# Substitutions in a nanobody against a Pseudomonas DUF3757 protein

The target was a DUF3757 domain-containing protein from Pseudomonas.

Target sequence: MTMEIKKVSAGIIAMLAVVGNAYATTMTCPAVASISQTKEGSGYAYVASAPDAKRWVGENPMAADDDLKKVHFKMASIQKEFVACDYEGKDDAAVRMSLKVMAKPVGKAWTGSICKNVSESVCTFE

Starting nanobody, numbered sequentially along the chain: DVQLVESGGGLVQPGGSLRLSCAASESLSIDDVTAWYRQGPGEQRELVAVIINPGKLNYADSVKGRFTISRDNAKNMVYLLMSNLRPEDTAVYYCNRSINSPWGQGTQVTVSS

Folding the sequences together gives this model.
């Protein structure tokens, strides 16, 4: 009993040469879980990955080793040459991360250059 | 790169007050400036006050209740208001954006009777 295999070759790969337009990459502040810390002086330095091989960086010279377990996203702010992300929690725990980019707000959650929200995913920019 | 200029130091008697200023040398947002440090004679530089974000300020225990850090974005300035000064507050005071950034020349504060 022979099985006929009908091969439908419908391989049109219109690879849109993905339009190499620089669609501005839509970004958010890093989730707390993606932030790494390193002891630095009496406090901590913070790093997270960003698109295009860039890095979020922060430093709190008064930070405790468990501050990242205590903080949650508070707000994003867009400045002239960087974006800042603020995280706060109990016991004076606080982290600020910055990324040197020129950005603009995306979406309705922004009041001017400030986006206050419980979730960083709401505060989008490009 | 931005240069930071500290000013406002001087000689003051114990119990007195002084306000230090930190200005960027260019039209750059002062939001990068986060902290004041000081270095007394023969001592290591120590943190005095920090702005972690606009609503979150912290101080070294030795200055709590006597010093106030503040920022005026319209003037592109960061301040350290020092009150009830003591001889042990004698130091060169520096503002800085980050512990790894270059230091300025600082401003000398001398508290002496």
């Amino acid at each position: 009993m022979t099985m006929e295999i009908k091969k439908v070759s419908a391989g049109i790969i219109a690879m849109l040469a993905v339009v190499g337009n620089a669609y501005a990459t839509t970004m958010t502040c890093p989730a707390v879980a993606s932030i790494s810390q390193t002891k630095e002086g009496s406090g901590y330095a913070y790093v997270a990955s960003a698109p295009d091989a860039k890095r979020w960086v922060g430093e709190n010279p008064m930070a405790a080793d468990d501050d990242l377990k205590k903080v949650h996203f508070k707000m994003a702010s867009i400045q002239k040459e960087f974006v800042a992300c603020d995280y706060e929690g109990k016991d004076d725990a606080a982290v600020r991360m910055s990324l040197k980019v020129m950005a603009k707000p995306v979406g309705k959650a922004w009041t001017g250059s400030i986006c206050k929200n419980v979730s960083e995913s709401v505060c989008t920019f490009e | 790169d931005v240069q930071l200029v500290e000013s406002g130091g001087g000689l003051v008697q114990p119990g007195g007050s002084l306000r230090l200023s930190c200005a960027a040398s260019e039209s750059l947002s002062i939001d990068d400036v986060t902290a004041w440090y000081r270095q007394g004679p023969g001592e290591q530089r120590e943190l005095v006050a920090v702005i972690i974000n606009p609503g979150k300020l912290n101080y070294a225990d030795s200055v709590k209740g006597r010093f106030t850090i503040s920022r005026d974005n319209a003037k592109n300035m960061v301040y350290l208001l020092m009150s009830n000064l003591r001889p042990e507050d004698t130091a060169v005071y520096y503002c800085n954006r980050s512990i790894n950034s270059p230091w300025g020349q600082g401003t000398q504060v001398t508290v002496s009777s």

Nothing was measured; all structures and effects on binding were computed predictions.

## Round 1: S29R, D31N, I52Y and S98Y

Binder D31 hydrogen-bonded to target Q79, which binder S29 only grazed. Binder I52 rested against target N60 and A94, and binder S98 brushed target E59. The computed verdict on the four substitutions was a loss, so the starting sequence remained the working design. The variant could not be placed reliably on the target, and no single substitution could be blamed.

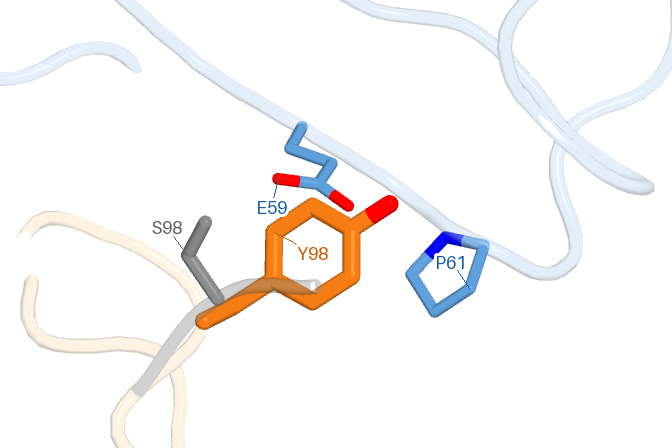
S98Y overlaid on the earlier pose near target E59 and P61, with the old side chain gray, the new one orange and target residues blue. Here and below, any dashes link polar atoms that lie close in one sampled model; the description keeps to bonds found in a majority of the models.

## Round 2: D32N

Binder D32, in CDR1, lay against target F82. The D32N variant was predicted to engage the target about as strongly as the working design did, and was not kept. The asparagine only skimmed target S98, suggesting that neither the negative charge nor the old contact mattered much.

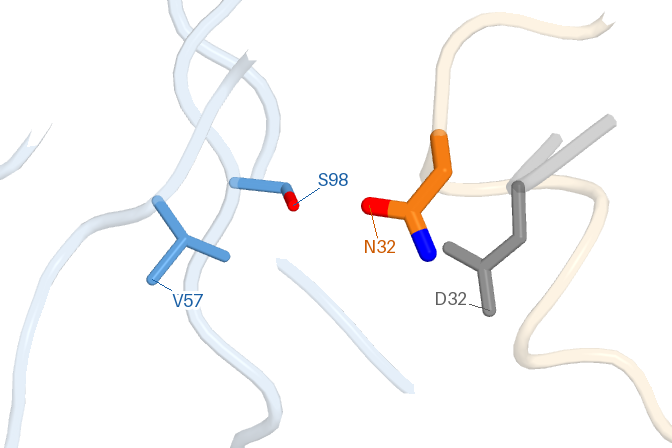
D32N near target V57 and S98, with the old binder overlaid on the new pose.

## Round 3: N53T

Binder N53, in CDR2, touched target D86 and hydrogen-bonded to target E88. As for N53T, the binder ended up with far better predicted binding, and this became the working design.

Threonine kept both interactions and also nestled against target E88. Nearby, binder I52 gained contact with target V95, and binder K56 hydrogen-bonded to the backbone of target G89. Threonine's compact, branched side chain probably seated the loop more snugly while still offering a polar partner.

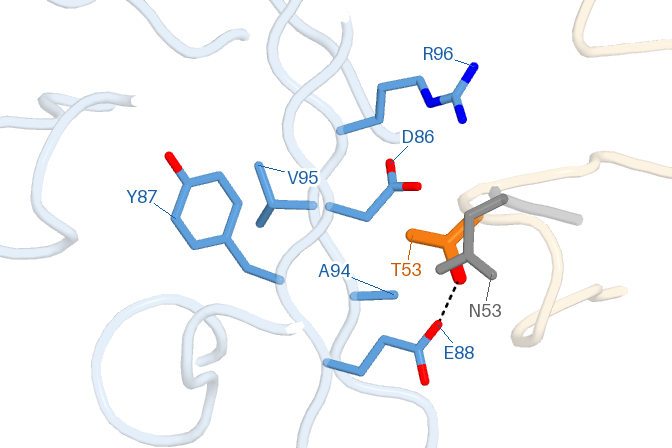
N53T among target D86, E88, A94 and V95.

## Round 4: K56R

Besides its bond to target G89, binder K56 lay along target E88 and A94. Relative to the working design, modelled binding persisted essentially unchanged with K56R, and lysine stayed. Arginine preserved those contacts and added a salt bridge to target E88, apparently with little net benefit.

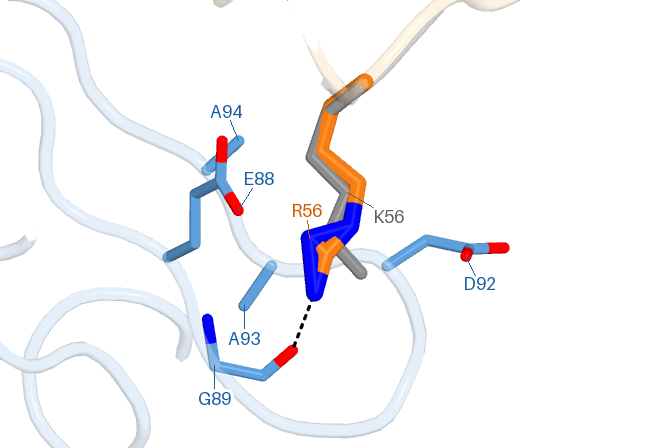
K56R beside target E88, G89 and A94.

## Round 5: S27D, D31L, D32N and I52Y

Binder S27 grazed target E81, binder D31 and D32 leaned on target F82, and D31 bonded to target Q79. Binder I52 met target N60, A94 and V95. In this variant, the predicted interaction was greatly weakened, and the substitutions were dropped. No dependable arrangement emerged. I52Y recurred from round 1, making tyrosine's bulk a suspect.

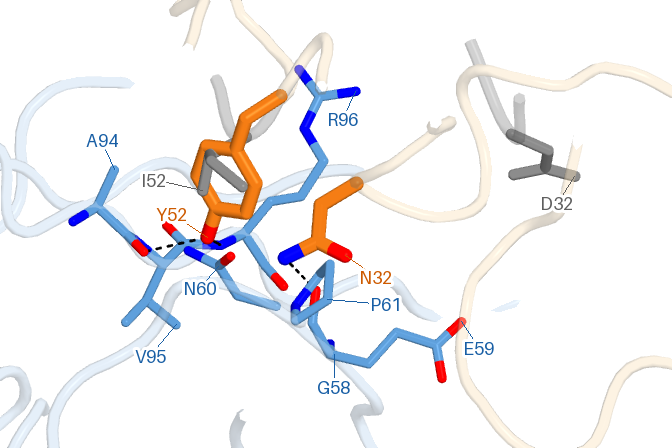
I52Y and D32N with target N60, A94, V95 and R96.

## Round 6: N100R

Binder N100, in CDR3, hydrogen-bonded to target E40. The computed verdict on N100R was neutral, and asparagine was retained. Arginine formed a salt bridge with the same glutamate, perhaps trading one polar interaction for another of similar worth.

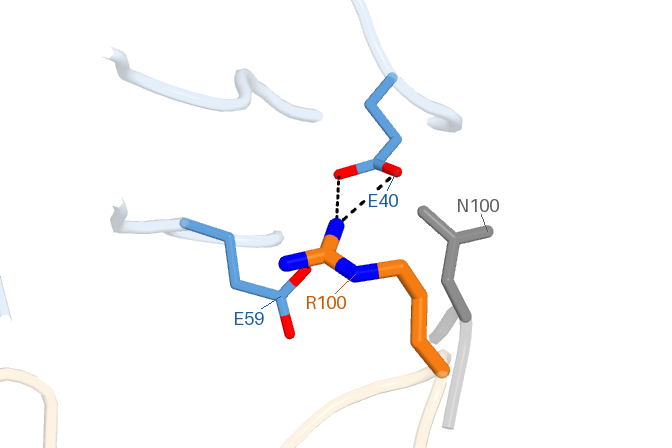
N100R near target E40 and E59.

## Round 7: I30G, D31G, G55S and N58R

Binder I30 had no steady partner, while binder D31 contacted target Q79 and F82. Binder G55 brushed target E88, and binder N58 lay against target M62. The variant was predicted to engage the target more strongly than the working design did, and all four substitutions were carried forward.

Binder G30 skimmed the surface, and the G31 backbone hydrogen-bonded to target S98. Binder S55 hydrogen-bonded to target K74 and E88, while binder R58 touched target M62 and D92. Elsewhere, binder V33 met target E59 and P61, and binder K56 exchanged its bond to target G89 for a salt bridge with target D92. A slimmer CDR1 and new polar contacts in CDR2 may both have helped, but their shares could not be separated.

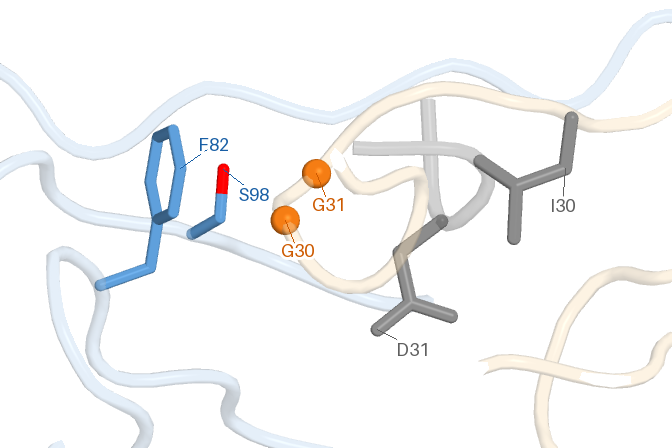
D31G and I30G near target F82 and S98, with the old binder overlaid on the new pose.

## Round 8: G31L

Binder G31 bonded through its backbone to target S98. With G31L, the binder ended up binding worse in the prediction, so glycine stayed. Leucine made only glancing contact with target F82 and S98. The backbone bond vanished, along with the binder's V33 contacts and K56 salt bridge, suggesting that the side chain hindered close approach.

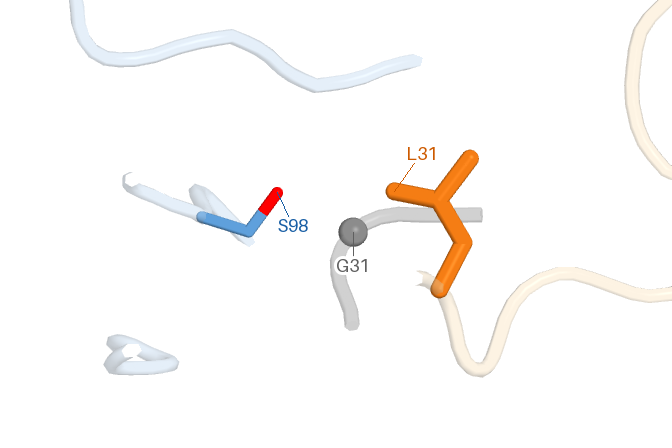
G31L beside target S98.

## Round 9: V50Y

Binder V50 sat against target P61 and M62. Relative to the working design, predicted binding deteriorated with V50Y, which was discarded. Tyrosine touched target N60 and P61 and hydrogen-bonded to the target E59 backbone, but left M62. The binder's G31 bond and V33 contacts also disappeared, so the larger ring probably displaced its neighbours.

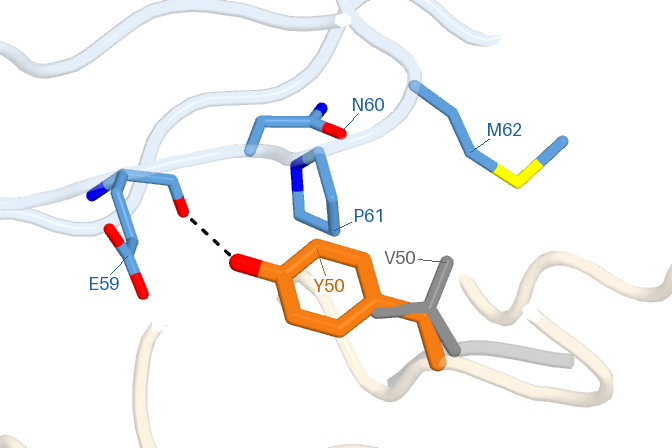
V50Y with target E59, N60, P61 and M62.

## Round 10: G30I, I52Y, S55K and Y59V

Binder G30 skimmed target F82, R96 and S98, and binder I52 met target N60 and A94. Binder S55 bonded to target K74 and E88, while binder Y59 grazed target M62. In this variant, the modelled interaction was greatly weakened, and nothing was kept. As with the earlier I52Y combinations, its placement was uncertain. Crowding at position 52 was plausible, though losing the serine could also have hurt.

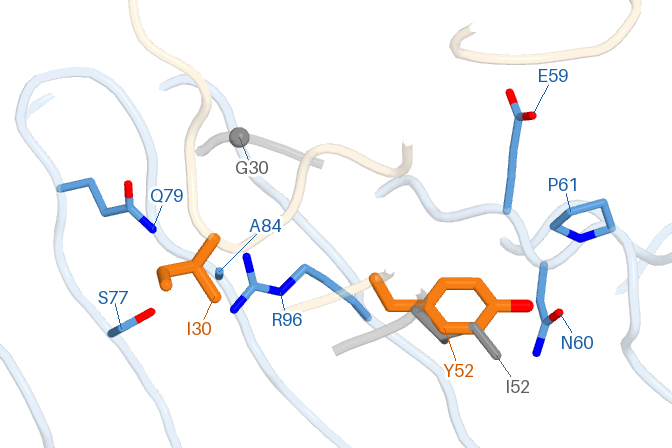
I52Y and G30I overlaid on the earlier pose near target N60, Q79 and R96.

## Round 11: R58S and I99W

Binder R58 contacted target M62 and D92. Binder I99 lay against target E40, E59 and P61, with its backbone bonded to E59. The computed verdict on the pair was a loss, and neither was adopted.

Serine no longer reached target D92, while tryptophan kept the same neighbours but lost the backbone bond. The binder's K56 salt bridge also went, as did a hydrogen bond from binder S98 to target E59. Either substitution could have been responsible.

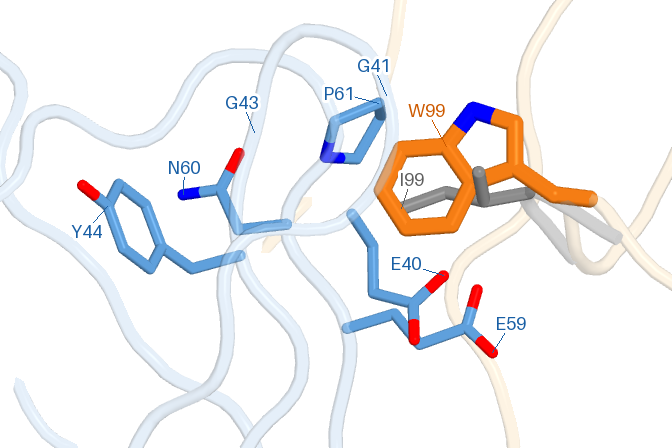
I99W among target E40, Y44, E59 and P61.

## Round 12: S55W

Binder S55 hydrogen-bonded to target K74 and E88. The S55W variant was predicted to engage the target less strongly than the working design did, and was set aside. Tryptophan spread across target M75, D86 and E88, but the serine's bonds and the binder's G31 bond were lost. Covering more surface apparently did not compensate.

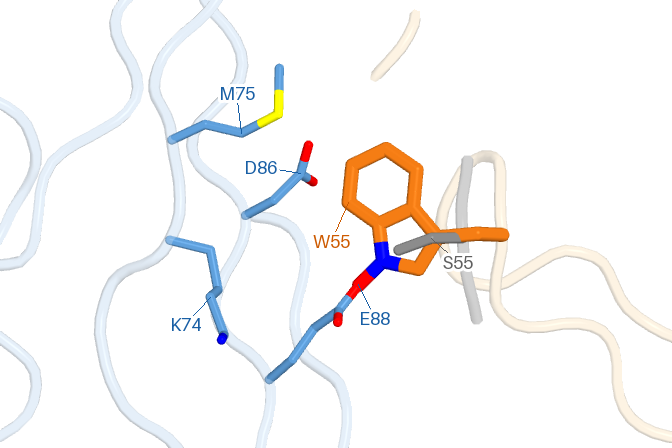
S55W with target K74, M75, D86 and E88.

## Round 13: I99L

Binder I99 rested on target E40, E59 and P61. As for I99L, the binder was expected to bind about as well as before, and isoleucine remained. Leucine lost target P61 but kept the rest, including the backbone bond to target E59. The binder's G31 bond and V33 contacts vanished too, so their loss alone probably did not explain earlier declines.

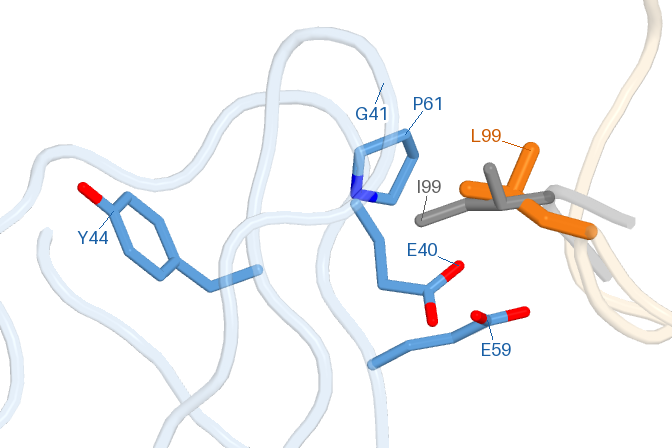
I99L near target E40, E59 and P61.

## Round 14: S55E

Binder S55 linked the oppositely charged target K74 and E88. Against the working design, computed binding deteriorated with S55E, so serine stayed. Glutamate lost those hydrogen bonds and put a negative charge close to target E88, making repulsion a likely contributor.

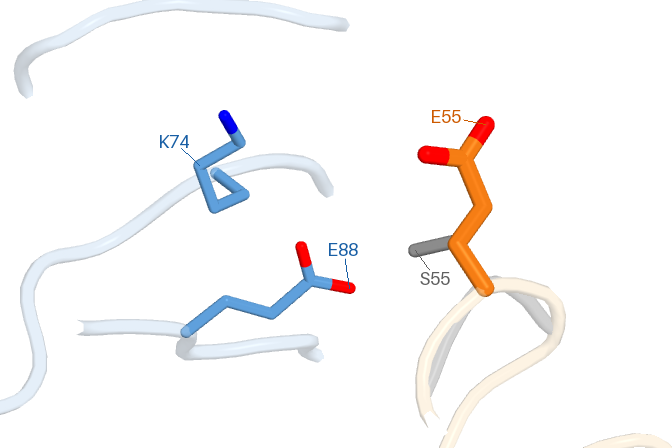
S55E beside target K74 and E88.

## Round 15: S55I and S98R

Both binder serines made hydrogen bonds, S55 to target K74 and E88, and S98 to target E59. In this variant, the predicted interaction was weakened, and the pair was dropped. Isoleucine merely leaned on target E88 and arginine on target E59, while the binder's K56 salt bridge disappeared. This fitted a preference for serine at position 55, though S98R may have contributed.

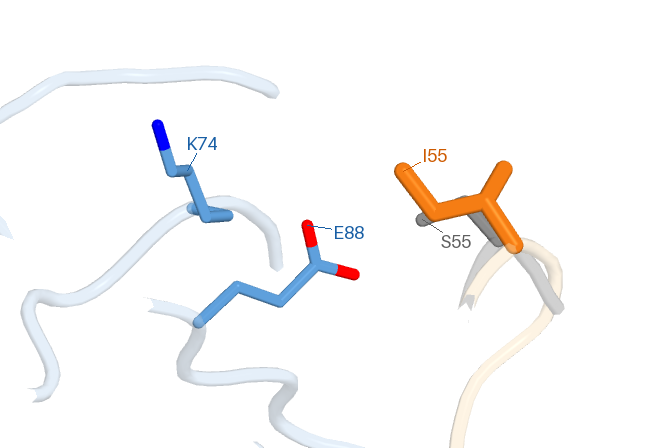
S55I beside target K74 and E88.

## Round 16: K56R and Y59L

Binder K56 lay along target E88 and A94 and formed a salt bridge with target D92. Binder Y59 only brushed target M62. The computed verdict was a gain, and both substitutions entered the working design.

Binder R56 shifted the salt bridge to target E88 and hydrogen-bonded to the backbones of target G89 and A93, while binder L59 remained peripheral. Binder R58 gained a salt bridge with target D67 and bonds to the backbones of target M62 and D91. This network probably outweighed lost contacts with target N60 and P61. Because K56R alone had been neutral in round 4, the benefit may have depended on Y59L or the round 7 substitutions.

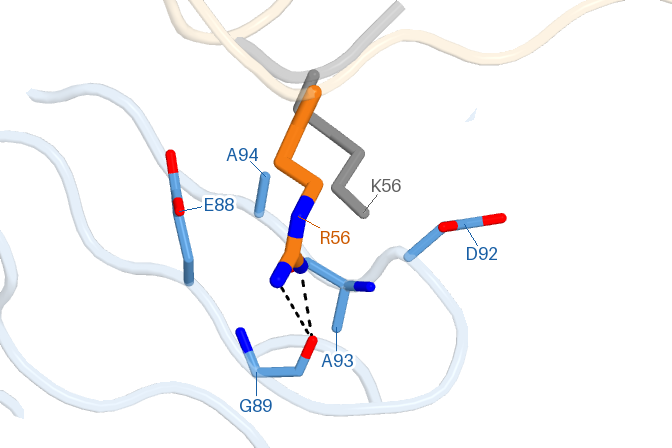
K56R among target E88, G89, D92 and A93.

## Round 17: R58H

Binder R58 reached target M62, D67 and D91. The R58H variant was predicted to engage the target less strongly than the working design did, so arginine stayed. Histidine touched target M62 and D92 and bonded to the latter's backbone, but lost arginine's hydrogen bonds and salt bridge. Being shorter and mostly uncharged, it probably could not span that network.

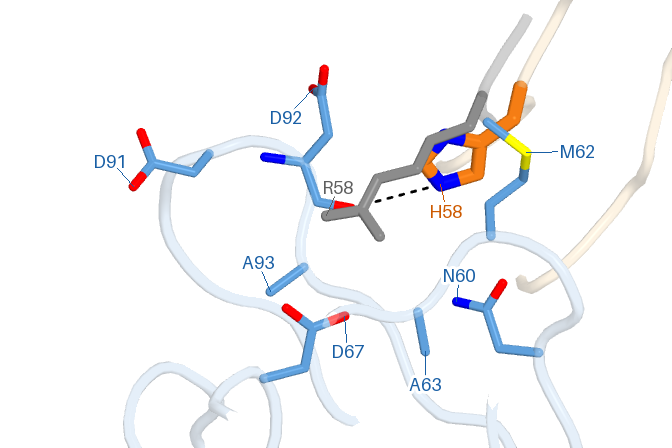
R58H with target M62, D67, D91 and D92.

## Round 18: S29F and N100R

Binder S29 grazed target F82, and binder N100 by now only skimmed target E40. With S29F and N100R, predicted binding ended up about as before, and neither was kept. The binder's F29 backbone bonded to target R96, and its R100 formed a salt bridge with target E40, while binder V33 lost target E59. As in round 6, that salt bridge seemed to add little.

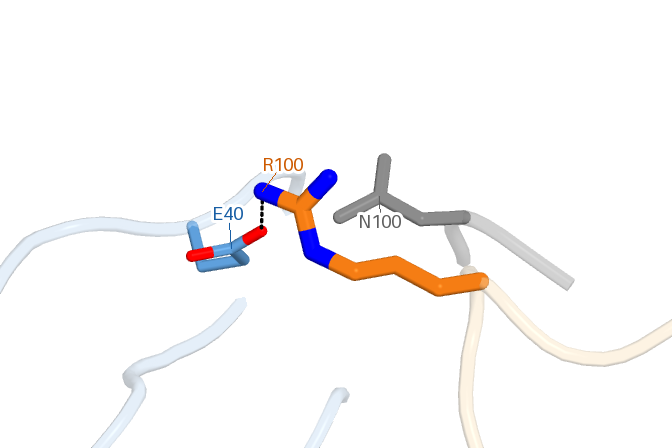
N100R beside target E40.

## What the predictions favored

The best design came from round 16 and carried I30G, D31G, N53T, G55S, K56R, N58R and Y59L. Its predicted binding was far better than the starting nanobody's, although confidence in the modelled interface was moderate.

Final sequence: DVQLVESGGGLVQPGGSLRLSCAASESLSGGDVTAWYRQGPGEQRELVAVIITPSRLRLADSVKGRFTISRDNAKNMVYLLMSNLRPEDTAVYYCNRSINSPWGQGTQVTVSS

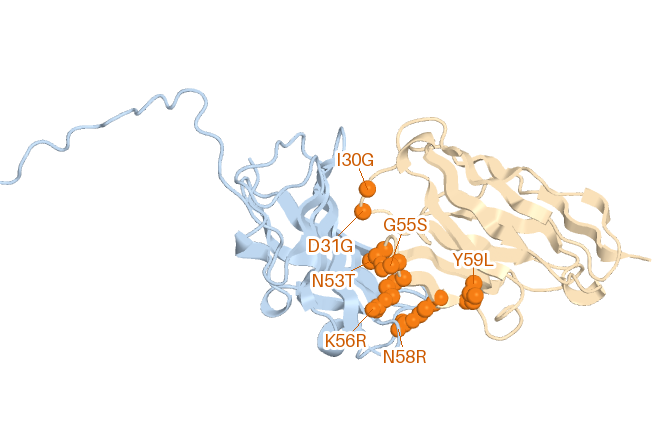
The final complex, with the target pale blue, the binder pale orange and side chains differing from the start as orange spheres.

The predictions favored a CDR2 that met the target's acidic surface with small hydroxyl side chains and long basic ones. Binder T53 gave the clearest single gain, and both it and S55 hydrogen-bonded to target E88. Binder R56 and R58 reached target E88 and D67, respectively, as well as the target backbone, though R56 had no demonstrated advantage alone.

Aliphatic side chains supplied the nonpolar contacts, with binder L47 and V50 against target P61 and M62, and binder I52 against target A94 and V95. In the binder's other loops, glycine suited position 31, S98 bonded to target E59, and position 99 accepted isoleucine or leucine.

The predictions argued against leucine at binder position 31, tyrosine at 50, bulk or negative charge at 55, and histidine at 58. Tyrosine at 52 also looked worth avoiding, although it was only tried alongside other substitutions.